# Nanobody mutants against a Bacillus ArsR/SmtB family regulator

The target was a metalloregulator ArsR/SmtB family transcription factor from Bacillus.

Target sequence: MQKTILEIEKISNVLKLLGDKTRLAMMRMIYEQEYCVCNFVDLFQMSQPSISQHLRKLKDAGLVKEERRGQWIYYFMNKESVYYHLVQDVISHVELPHDASTCEDDCCEYN

Starting nanobody, numbered sequentially: EVQLVESGGGLVQAGGSLRLSCVASGITDSSYHMAWYRQPPGNERDWVATIGTRRTSYADSVKGRFTVSRDNAKNTLYLQMNSLEPEDTATYYCWDGDYSIWGQGTLVTVSS

This is the structural model for those sequences.
């Protein structure tokens, strides 16, 4: 695992993003597997616009990627991010929510 | 440098089958998010199927007929296409979401 040396301002901004309780939990979950917006709406009991705003902040910072699969958008880790290892280090201290699961049966397509 | 090369396209009669392959080269780690897209003649590129970390997803138009799979030892993504219809005619593209790269495409033509 290789560390990348980054500017203080850029690292500070990423840490501020991860300092939010909801976004920190999202990153911990996304590290394990991809999730769609409806998964987070159900798990956090928050409105879809609120969830989408959090995910957009993570995407705009380059921490996650998205893929549109039909009518659903799935989010997964951006392993190409220069922050990838920093995020791993931070979330390694975060407990995975016990109820985290795939969305195969809820709001996502079956296979 | 990571590159994707699709193969297995061709001309097939309606009701037939084809198996597409996408070989990834230059990858040091296995990819966990790979997909097939297709671009019908004169149309936009459409999502077909994705294989992710824990789930596989299919577009409604191909469910039950197409199967995506991968062989990590060969760094190869597959698309098994059964019960092909003329509407499946398209250039099929492989996509690697972890590296944000596309292949050059392989043409599938389904005749009636």
């Amino acid at each position: 695992m290789q560390k990348t040396i980054l500017e203080i301002e850029k690292i500070s901004n990423v840490l501020k993003l991860l300092g939010d309780k909801t976004r920190l939990a999202m990153m911990r979950m996304i590290y394990e597997q991809e999730y769609c917006v409806c998964n987070f709406v159900d798990l956090f009991q928050m409105s879809q616009p609120s969830i989408s705003q959090h995910l957009r902040k993570l995407k705009d910072a380059g921490l996650v990627k998205e893929e549109r699969r039909g009518q659903w958008i799935y989010y997964f880790m951006n392993k190409e991010s220069v922050y990838y290892h920093l995020v791993q280090d931070v979330i390694s201290h975060v407990e995975l929510p016990h109820d985290a699961s795939t969305c195969e049966d809820d709001c996502c397509e079956y296979n | 440098e990571v590159q994707l090369v699709e193969s297995g396209g061709g001309l097939v009669q309606a009701g037939g089958s084809l198996r597409l392959s996408c070989v990834a080269s230059g990858i040091t780690d296995s990819s966990y998010h790979m997909a097939w897209y297709r671009q019908p003649p004169g149309n936009e590129r459409d999502w077909v199927a994705t294989i992710g970390t824990r789930r596989t997803s299919y577009a409604d138009s191909v469910k039950g007929r197409f199967t995506v799979s991968r062989d990590n030892a060969k760094n190869t993504l597959y698309l098994q296409m059964n019960s092909l219809e003329p509407e499946d005619t398209a250039t099929y593209y492989c996509w690697d979401g972890d590296y944000s790269i596309w292949g050059q495409g392989t043409l599938v033509t389904v005749s009636s």

All structures and outcomes described here were predicted by a model, and none was measured experimentally.

## CDR2 and CDR3 near Glu34 and Lys65

The first mutant carried G52Y in CDR2, where glycine only grazed the target's Glu34. The mutation made predicted binding much weaker than in the starting design, which served as the template. No reliable complex emerged, perhaps because this position had no room for an aromatic ring.

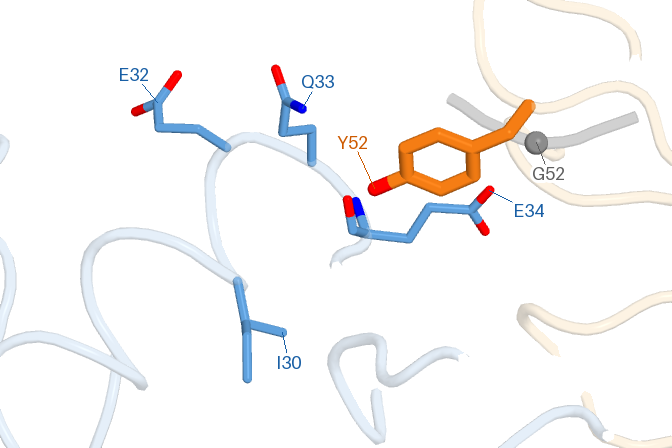
G52Y near the target's Gln33 and Glu34, with the old side chain gray, the new one orange and target residues blue. Throughout, dashed lines are the polar contacts of just the one model drawn; only those that persist from model to model count as bonds in the text.

G97V replaced a CDR3 glycine whose backbone hydrogen-bonded to the target's Lys65. Probably, it left the binder holding the target less tightly in the modelled complex. Valine rested against the target's Glu67 and Phe76, but the bond to Lys65 disappeared, as did the one from binder Tyr37 to Glu67. The added bulk may have displaced the loop.

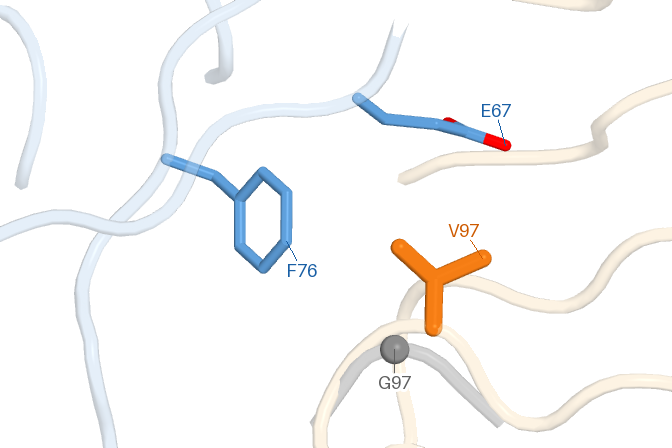
G97V with the target's Glu67 and Phe76.

G97R put a long, positive side chain at the same Lys65-bonded position. With it, the binder was predicted to bind far less avidly, and could not be placed with any certainty. Together with valine, this suggested that position 97 needed glycine's small size or backbone freedom.

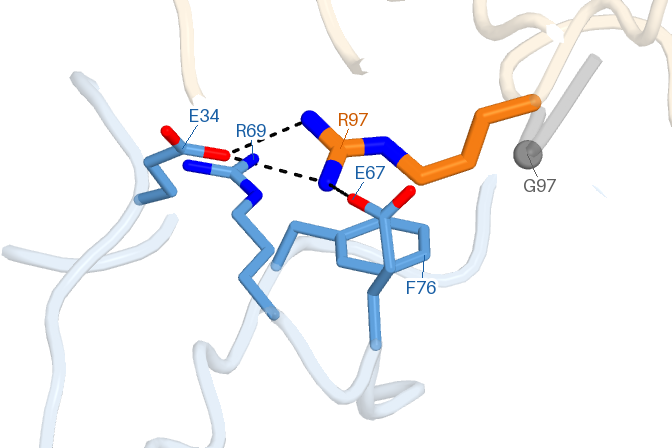
G97R with the target's Glu34, Glu67, Arg69 and Phe76.

The next mutant combined G52R, T53A, Y58R and D98N. Gly52 and Thr53 lay by the target's Glu34, with Thr53 also touching Gln33. Tyr58 had no steady contact, and Asp98 met the target's Lys65 and Lys79. The set appeared to impair predicted binding severely, leaving no dependable pose. Crowding at position 52 was plausible, but no single mutation could be blamed.

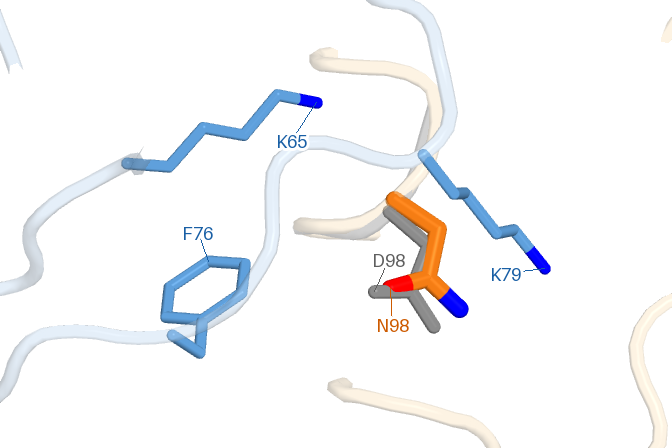
D98N, overlaid on the template's pose, with the target's Lys65, Phe76 and Lys79.

Y99N replaced a CDR3 tyrosine that brushed the target's Lys65 and Glu80. One would expect this mutant, from the prediction, to bind much more weakly than the template. No clear binding mode was found, and the tyrosine's faint contacts did not explain why.

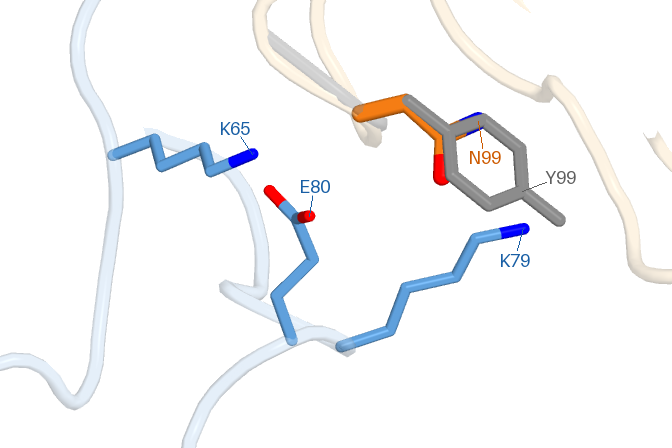
Y99N, overlaid on the template's pose, with the target's Lys65, Lys79 and Glu80.

## The surface around Glu67 and Arg69

T50H changed a CDR2 threonine that hydrogen-bonded to the target's Glu67 and lay against both it and Arg69. The mutation weakened computed binding. Histidine bonded to both residues, but binder His33 lost its bond to the target's Glu34, and binder Trp47 came away from the target's Gly70. The larger ring probably shifted its neighbors.

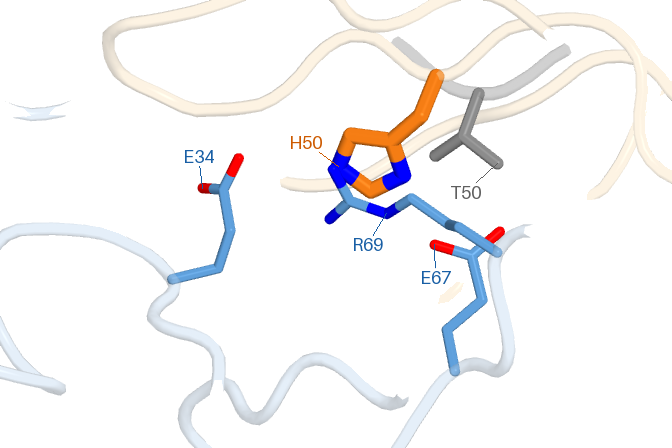
T50H with the target's Glu34, Glu67 and Arg69.

S57P removed a CDR2 hydroxyl that hydrogen-bonded to the target's Arg69. By the prediction, it probably left the binder holding on about as tightly, and it was not kept. Proline only skimmed Arg69, while binder Tyr37 traded its bond with the target's Glu67 for one with the Arg68 backbone. The serine's hydrogen bond therefore seemed dispensable.

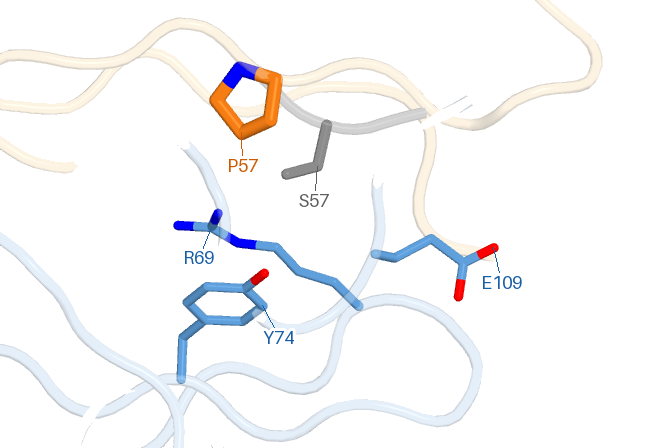
S57P with the target's Arg69, Tyr74 and Glu109.

R55K, S57T, D98N and S100R were made together. Arg55 had touched the target's Glu34 and Tyr74, Ser57 its Arg69, Asp98 its Lys65 and Lys79, and Ser100 its Lys65. With these mutations, the binder might well bind far less avidly, as the model found no settled pose. Their effects could not be separated, although losing an acid and adding an arginine near the target's lysines may have been unfavorable.

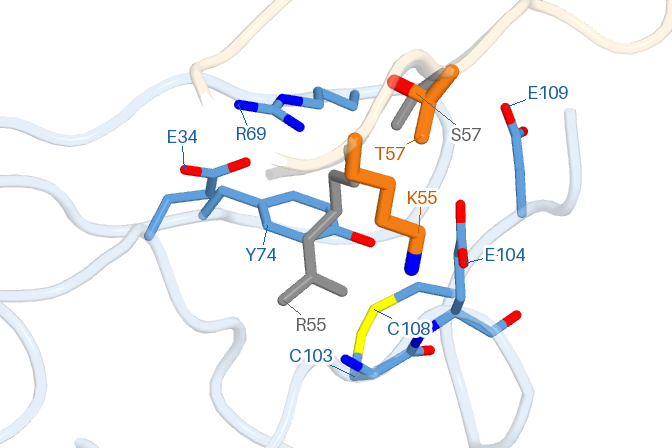
R55K and S57T, overlaid on the template's pose, with target residues including Glu34, Arg69 and Tyr74.

## The edge formed by Lys65, Lys79 and Glu80

D98Y replaced the CDR3 aspartate that lay against the target's Lys79 and bonded to Lys65 through its backbone. It appeared to impair binding in the model. Tyrosine kept both contacts, but binder His33 and Tyr37 lost their hydrogen bonds to the target's Glu34 and Glu67. A small acid probably suited this lysine-rich edge better than a bulky neutral ring.

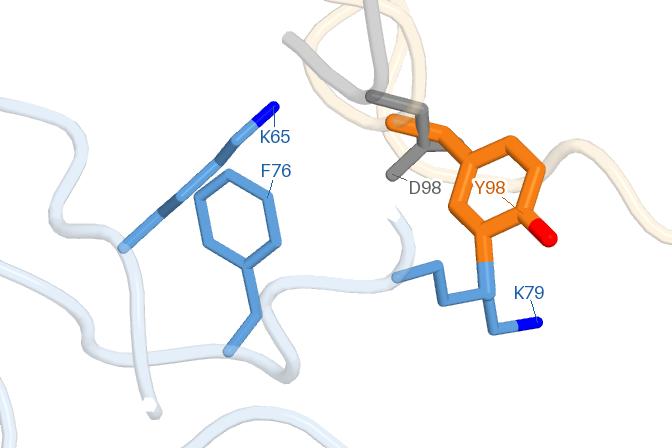
D98Y with the target's Lys65, Phe76 and Lys79.

Y32E altered a CDR1 tyrosine with no lasting target contact. This mutant was expected to bind more tightly, and it became the template. The new glutamate formed a salt bridge with the target's Lys79, which binder Asp98 stopped touching. Giving the lysine an oppositely charged partner was the likely benefit.

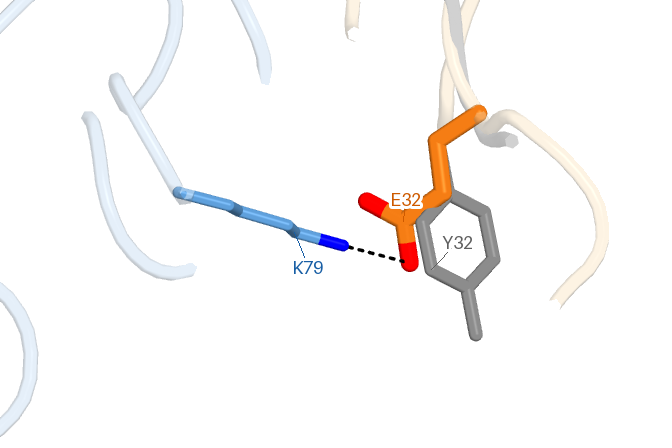
Y32E with the target's Lys79.

Y99N was then made on the Y32E template, where Tyr99 still only brushed the target's Lys65 and Glu80. This time it made predicted binding stronger, and it was carried forward. Asparagine touched the same residues just as lightly. Farther away, binder Arg55 gained a salt bridge to the target's Glu34 and lost a hydrogen bond to its Asn39. Local contacts did not explain the reversal, but the added Lys79 salt bridge may have steadied the complex enough to accommodate the change.

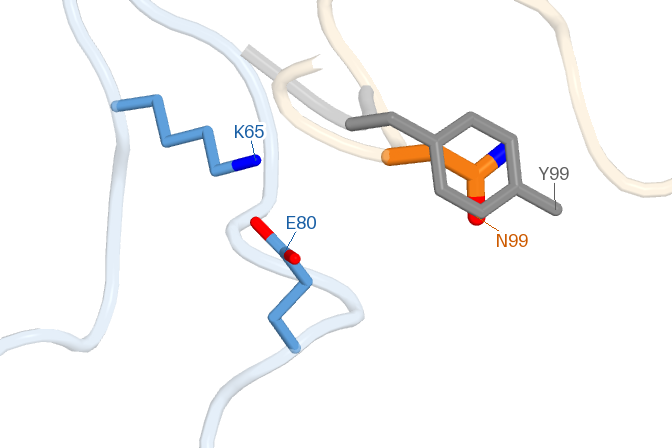
Y99N with the target's Lys65 and Glu80.

## CDR2 against Glu34, Arg69 and Tyr74

S57I replaced the serine that now hydrogen-bonded to the target's Arg69 and Asp106. Probably, it left the binder much less tightly bound, according to the model. Isoleucine leaned on the target's Tyr74 and Asp106 without hydrogen bonding, and binder Arg55 lost backbone bonds involving the target's Glu34 and Asp105. Since proline had been tolerated earlier, the branched bulk of isoleucine was a likelier cause than the missing hydroxyl alone.

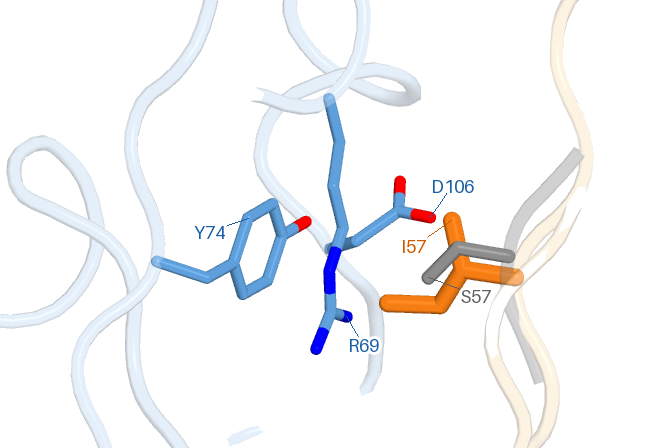
S57I with the target's Arg69, Tyr74 and Asp106.

The next mutant combined M34Q, R54S, R55G and S57H. Binder Met34 had no steady contact, Arg54 touched the target's Gln33, Arg55 engaged its Glu34 and Asp105, and Ser57 bonded to its Arg69 and Asp106. With these mutations, the binder might well bind more avidly, the prediction indicated, and all four entered the template. Ser54 bonded to Glu34 through both backbone and side chain, while Gly55 gave up the salt bridge. His57 lay against the target's Arg69 and Tyr74 and hydrogen-bonded to both. Binder Gln34 made no steady contact. The reshaped loop probably fitted this polar surface more closely, but no mutation could be credited individually.

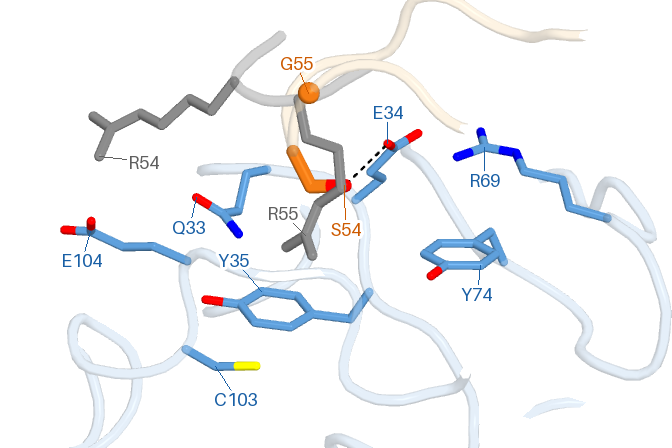
R54S and R55G with target residues including Gln33, Glu34, Arg69 and Tyr74.

S30N, E32D, G55I and H57Y followed as a set. Ser30 had grazed the target's Lys79 and Glu32 had paired with it, while Gly55 skimmed the target's Glu34 and His57 bonded to its Arg69 and Tyr74. The set appeared to impair modelled binding. Asp32 kept the salt bridge, binder Asp98 added another to Lys79, and Asn30 and Ile55 made only light contacts. Tyr57 bonded to Glu34 in place of Arg69 and Tyr74, and binder Ser54 lost its bonds to Glu34. The disturbed CDR2 network may have outweighed the extra charge pair.

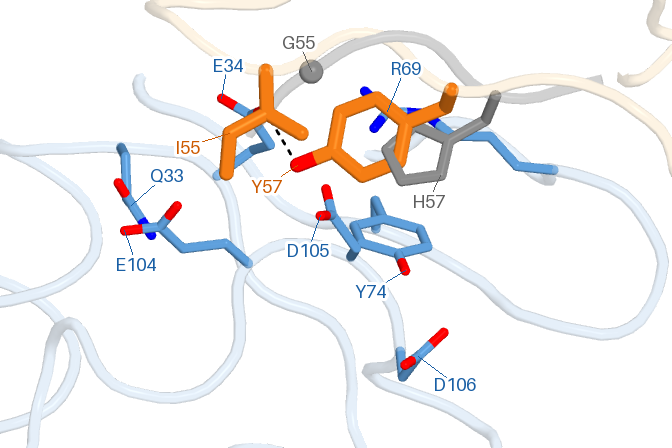
G55I and H57Y with target residues including Glu34, Arg69 and Tyr74.

## CDR3 along Lys65

D98A trimmed the aspartate whose remaining target contact was its backbone bond to Lys65. One would expect this mutant to bind far more weakly than the template, and the model gave it no trustworthy pose. Alanine could in principle make the same backbone bond, so the carboxylate probably mattered through its charge or by shaping the loop, consistent with D98Y.

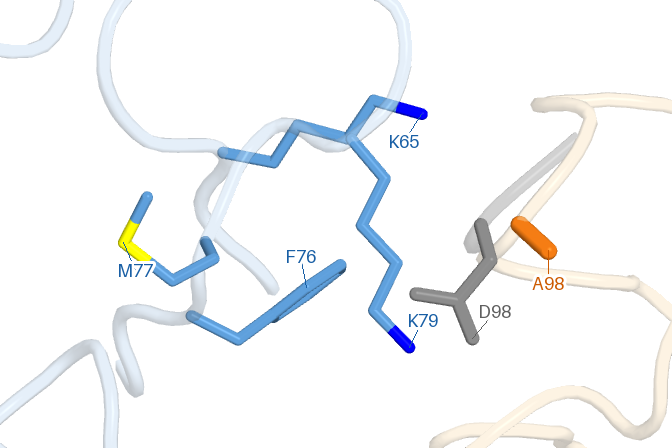
D98A, overlaid on the template's pose, with the target's Lys65, Phe76, Met77 and Lys79.

S100R replaced a serine hydrogen-bonded to the target's Lys65 and Glu80. It made predicted binding much weaker, with no well-defined complex. Arginine may have been too large here, or been repelled by Lys65 despite the nearby glutamate.

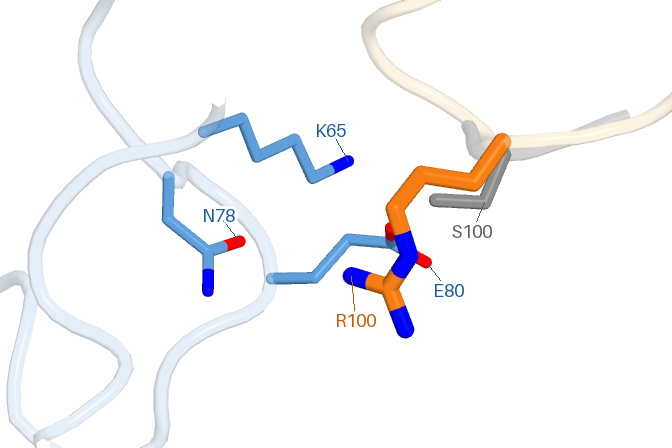
S100R, overlaid on the template's pose, with the target's Lys65, Asn78 and Glu80.

## The complete interface

The best design carried Y32E, M34Q, R54S, R55G, S57H and Y99N. It was predicted to bind far better than the starting nanobody, with a confidently modelled interface.

Final sequence: EVQLVESGGGLVQAGGSLRLSCVASGITDSSEHQAWYRQPPGNERDWVATIGTSGTHYADSVKGRFTVSRDNAKNTLYLQMNSLEPEDTATYYCWDGDNSIWGQGTLVTVSS

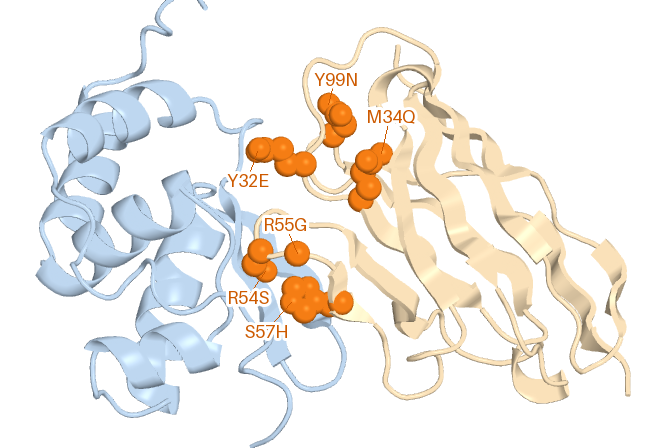
The final complex, with the target pale blue, the binder pale orange and side chains differing from the start shown as orange spheres.

The predictions favored a mostly polar binding face with a few aromatic supports. At the center, binder Tyr37 and Thr50 hydrogen-bonded to the target's Glu67, binder His33 and Trp95 covered its Phe76, and binder Trp47 lay over its Arg69 and Gly70. Of these, only Thr50 was varied, and threonine was preferred to histidine.

At the target's lysine-rich edge, the predictions favored an acid at binder position 32 to pair with Lys79, and Gly97, Asp98 and Ser100 to hydrogen-bond with Lys65. Asn99 helped only once Glu32 was present. In CDR2, they favored Thr53 and Ser54 against the target's Glu34, glycine at 55, and a polar histidine ring at 57 against its Arg69 and Tyr74, although the last three were only tested as part of a group. They disfavored bulk at binder positions 52 and 97, isoleucine at 57, loss of the acid at 98, and arginine at 100.